The target was a nucleoid-associated protein from Candidatus Peregrinibacteria, or possibly one domain of it: MSKSTELNLFVFKGFFDTICRMGIGKMRDMYRLQRDAKRVKKQLKSVQVEAEGKYVRVTTNAEQEVLSIDVIHQSPSHEELCNDIVDCINRCMKKAQAYAADKMKDVMGELGLGGQ

The starting binder was a nanobody, numbered sequentially along its chain: QVQLQESGGGLVQPGGSLRLSCAASGFTVSTYAVGWFRQAPGKEREFVAASLSSRGITNYADSVKGRFTISTDNAKNTVYLQMNSLNSGDTAVYYCAADLRKGDVNPNPKKYDYWGQGTQVTVSS

All structures and binding outcomes were computed predictions, unsupported by any affinity measurement.

The first trial changed D to M at position 104 in CDR3, where aspartate had hydrogen-bonded to target Y99 and paired with K103. With this mutation, predicted affinity rose, and the variant became the template, the best design so far. Methionine lay against target Y99, D102 and K103, suggesting that nonpolar coverage suited this helix. Binder V105 gained a backbone hydrogen bond to target Y99, and binder K111 a salt bridge to E110.

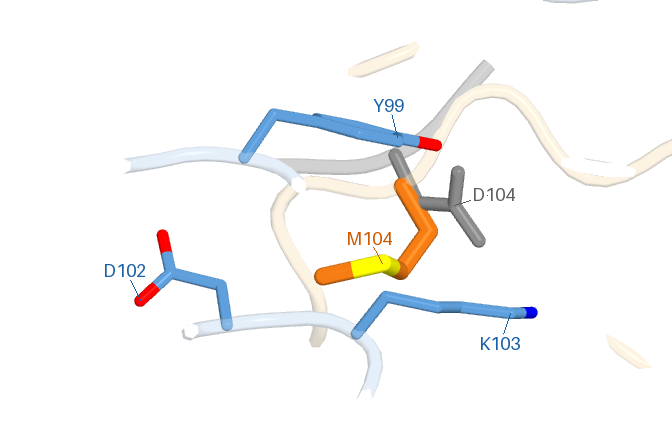
D to M at position 104 near target Y99, D102 and K103, with the old side chain gray, the new one orange and target residues blue. These views use one predicted model apiece and draw its polar contacts as dashes; the text counts only contacts that most of the models share.

Next came V to P at position 105, whose valine rested against target V47 and Y99. Carrying proline, the binder was predicted to bind far worse than the template. The backbone hydrogen bond survived, but the packing and both salt bridges to target D102 and E110 vanished, perhaps because the rigid ring reshaped CDR3.

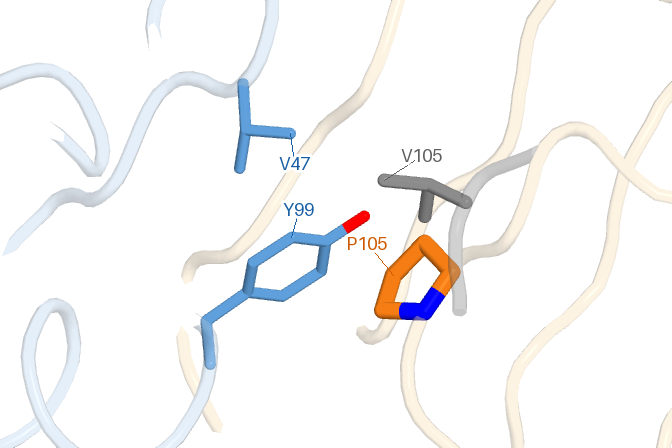
V to P at position 105, with target V47 and Y99.

The same valine contacts were tested by V to T at position 105. This mutation likely disfavored complex formation. Threonine added a hydrogen bond to target Y99 but lost the packing, suggesting a preference for nonpolar side chains.

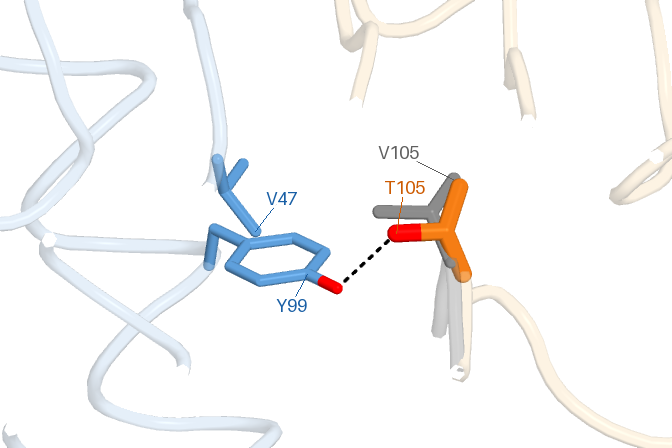
V to T at position 105, with target V47 and Y99.

G to Y at position 56 in CDR2 accompanied M to W at position 104. Glycine had bonded backbone to backbone with target E50, while methionine covered Y99, D102 and K103. Predicted affinity fell sharply, and no reliable complex emerged. Either aromatic ring might have crowded the interface.

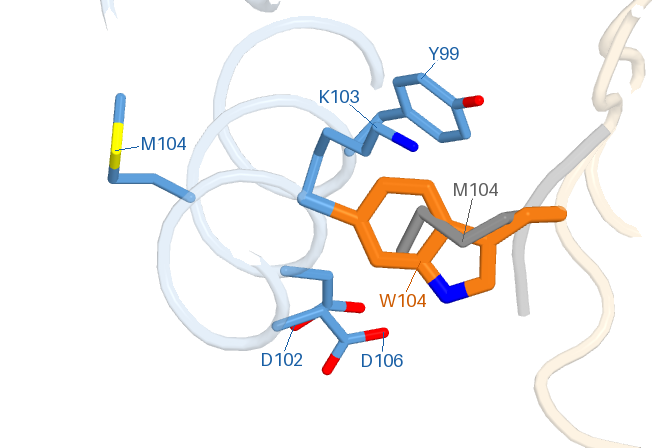
M to W at position 104, with target Y99, D102, K103, M104 and D106.

T to S at position 58 altered a residue whose backbone bonded to that of target Q48. The binder was expected to bind much like the template, which was retained. The bond persisted, so threonine's methyl group appeared dispensable.

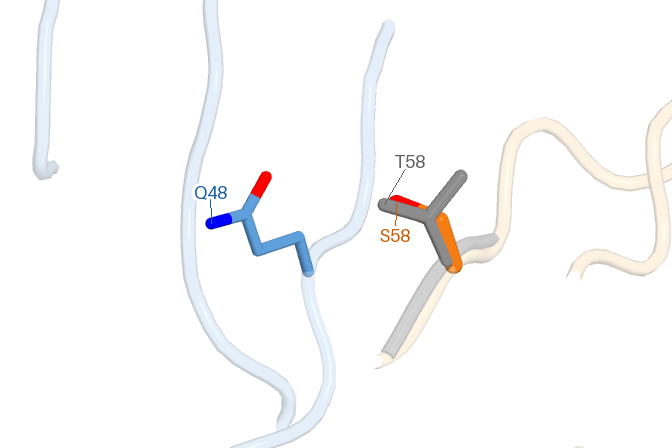
T to S at position 58, with target Q48.

I to P at position 57 was paired with G to R at position 103. Isoleucine had leaned on target Y99, which glycine only grazed. Together they likely hindered complex formation severely, leaving no dependable model. Proline might have distorted CDR2, or arginine crowded CDR3.

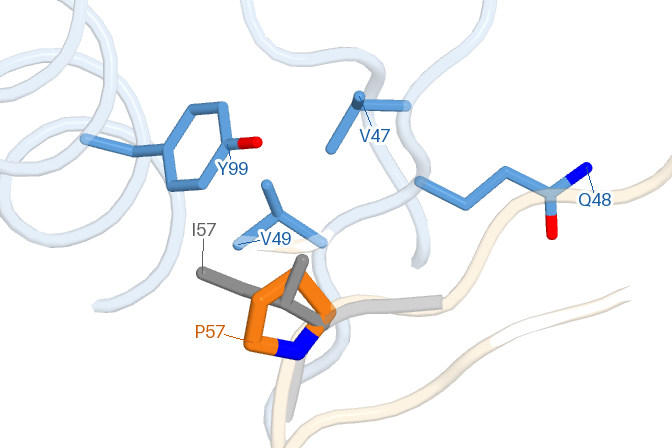
I to P at position 57, overlaid on the template's pose, with target V47, Q48, V49 and Y99.

I to F at position 57 and T to D at position 58 replaced the residues touching target Y99 and Q48, respectively. Computed affinity dropped steeply, and the binder's placement became uncertain. Either phenylalanine's bulk or an acid near target E50 could have been responsible.

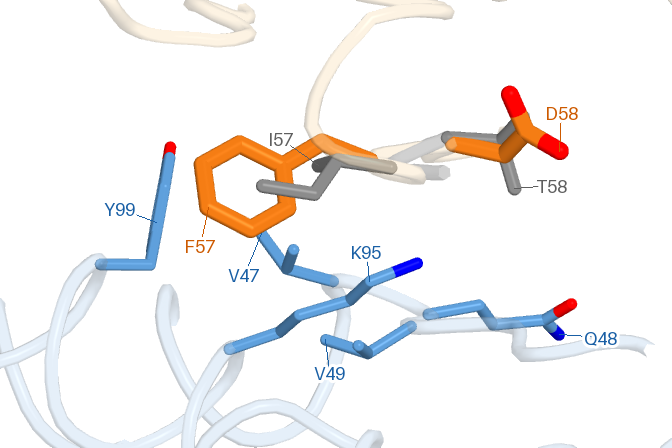
I to F at position 57 and T to D at position 58, overlaid on the template's pose, with target V47, Q48, V49, K95 and Y99.

N to K at position 59 removed an amide that hydrogen-bonded to target S46 and sat against V47. The binder was predicted to bind far worse, with no convincing orientation. A long, charged side chain probably fitted this polar contact poorly.

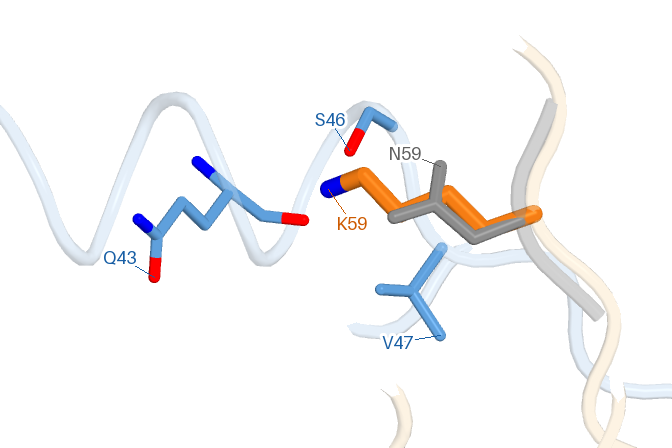
N to K at position 59, overlaid on the template's pose, with target Q43, S46 and V47.

R to S at position 55 replaced the salt-bridge partner of target D102. This likely disfavored complex formation strongly, and no trustworthy arrangement was found. Short, neutral serine presumably could not replace arginine's reach and charge.

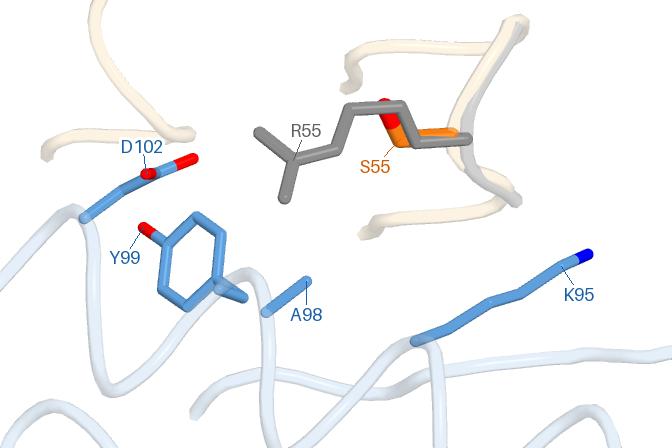
R to S at position 55, overlaid on the template's pose, with target K95, A98, Y99 and D102.

G to S at position 56 added a small side chain at the backbone bond to target E50. Predicted affinity was essentially unchanged, and the template stood. Serine kept the bond, touched E50 and hydrogen-bonded to target K95, apparently fitting without net benefit.

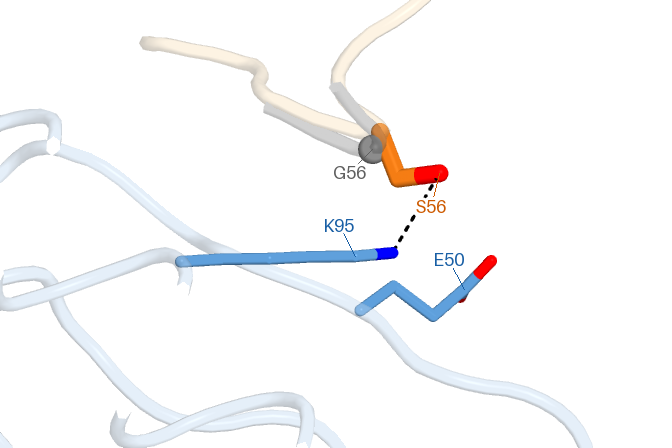
G to S at position 56, with target E50 and K95.

T to Y at position 58 enlarged the residue bonded to the target's Q48 backbone. Carrying tyrosine, the binder was predicted to bind better and became the template. The bond held, the ring lay against target E50, and binder framework residue Y60 met Q48. Broader coverage of the target strand probably helped.

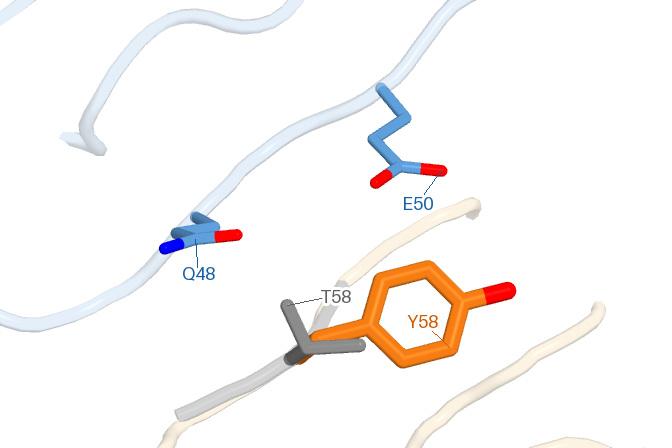
T to Y at position 58, with target Q48 and E50.

R to L at position 55 and K to R at position 102 altered the salt-bridge partners of target D102 and D106, respectively. The pair likely disfavored complex formation greatly. Both bridges disappeared, leucine made only a backbone hydrogen bond to target K95, and binder V105 lost contacts. The earlier serine result made position 55 the likelier cause, although neither mutation was isolated.

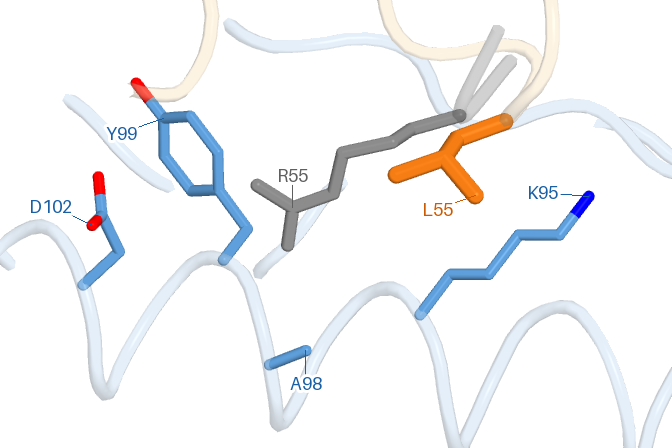
R to L at position 55, with target K95, A98, Y99 and D102.

G to I at position 56 placed a branched side chain at the backbone bond to target E50. Modelled affinity fell markedly. Isoleucine kept the bond and added packing against E50, so the contacts offered no explanation; backbone strain was one possibility.

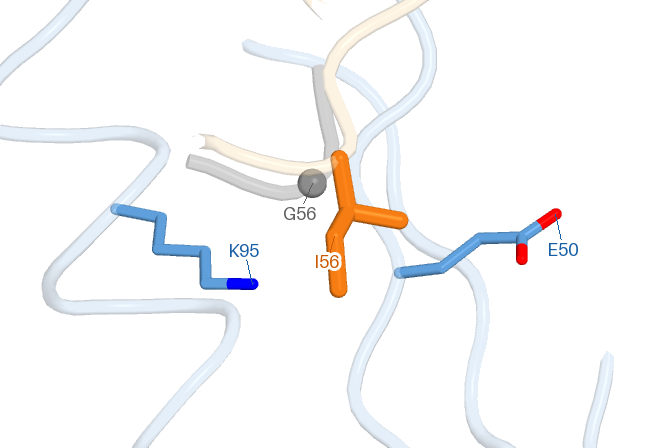
G to I at position 56, with target E50 and K95.

K to N at position 102 removed the charge paired with target D106. The binder was expected to bind like the template, which remained in place. Asparagine scarcely reached the target's D106, suggesting that this bridge contributed little.

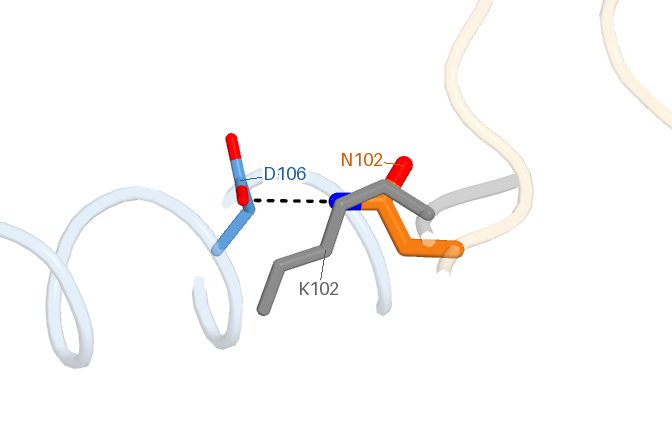
K to N at position 102, with target D106.

K to R at position 102 was combined with N to D at position 106. Lysine had paired with target D106, while asparagine merely brushed target K103. The combination likely favored complex formation and became the template. Arginine kept the bridge despite approaching the like-charged target K103, with which the new aspartate paired. Better charge matching was a plausible reason, but neither mutation could be credited alone.

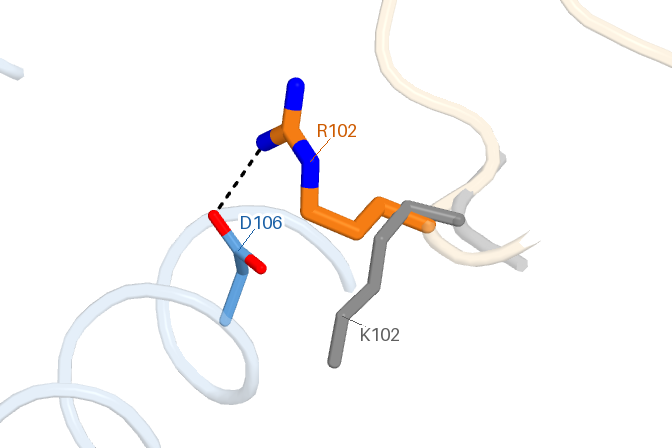
K to R at position 102, with target D106.

L to F at position 52 came with G to N at position 56. Leucine had lightly touched target Y99, and glycine had bonded to the E50 backbone. Predicted affinity declined. Asparagine retained that bond, phenylalanine made no lasting contact, and binder R55 lost its bridge to target D102, perhaps because CDR2 shifted.

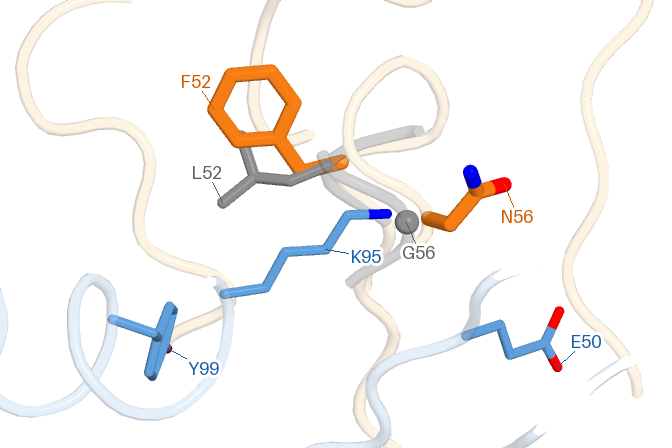
G to N at position 56 and L to F at position 52, with target E50, K95 and Y99.

R to L at position 55 and G to V at position 56 changed the residues bridging to target D102 and bonding to E50. The binder was predicted to bind worse than the template. Valine kept the backbone bond, but the bridge disappeared, as did binder Y60's contact with target Q48. Lost charge, added branching or both could have contributed.

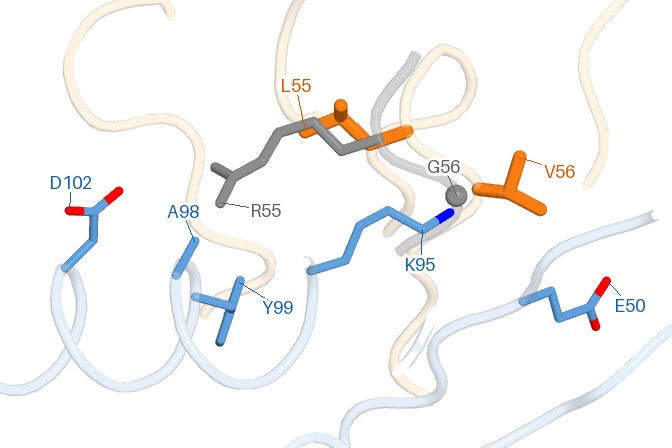
R to L at position 55 and G to V at position 56, with target E50, K95, A98, Y99 and D102.

M to D at position 104 restored the original residue where methionine covered target Y99, D102 and K103. The reversion likely disfavored complex formation. Aspartate regained its polar bonds to Y99 and K103, but binder N59 and V105 lost hydrogen bonds. As in the first trial, methionine seemed to seat the surrounding residues better.

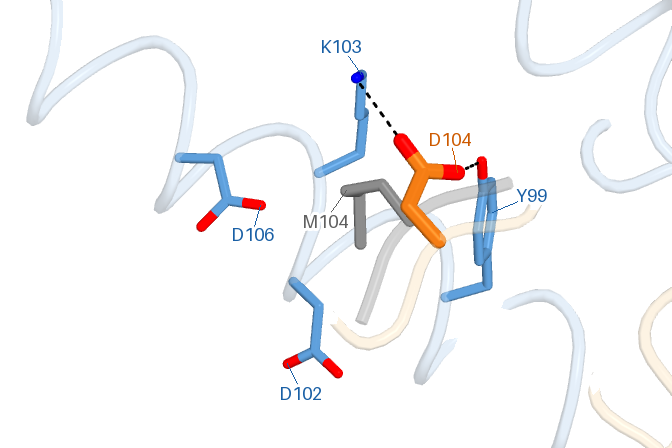
M to D at position 104, with target Y99, D102, K103 and D106.

The best design carried Y58, R102, M104 and D106. It had a confidently modelled interface and was predicted to bind far better than the starting nanobody.

Its sequence was: QVQLQESGGGLVQPGGSLRLSCAASGFTVSTYAVGWFRQAPGKEREFVAASLSSRGIYNYADSVKGRFTISTDNAKNTVYLQMNSLNSGDTAVYYCAADLRRGMVDPNPKKYDYWGQGTQVTVSS

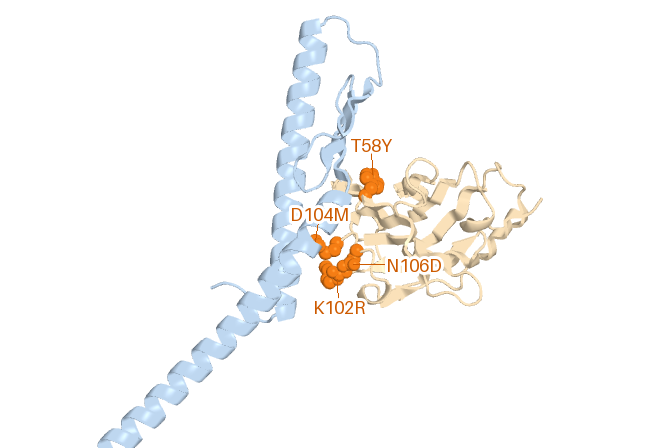
The final complex, with the target pale blue, the binder pale orange and side chains differing from the start as orange spheres.

Against this target, the predictions favored a CDR2 bonded by its backbone to target Q48 and E50, with glycine or serine at binder position 56 and tyrosine at 58. Arginine at 55 supplied charge for target D102, and asparagine at 59 a polar partner for S46. Nonpolar binder residues I57, M104 and V105 gathered around target Y99. Binder R102 and D106 were favored jointly, opposite target D106 and K103, although the charge at position 102 had earlier seemed dispensable. The predictions argued against removing arginine at 55, bulk at 56, lysine at 59, aspartate at 104, and proline or threonine at 105. Extra hydrogen bonds or salt bridges did not by themselves ensure better predicted binding.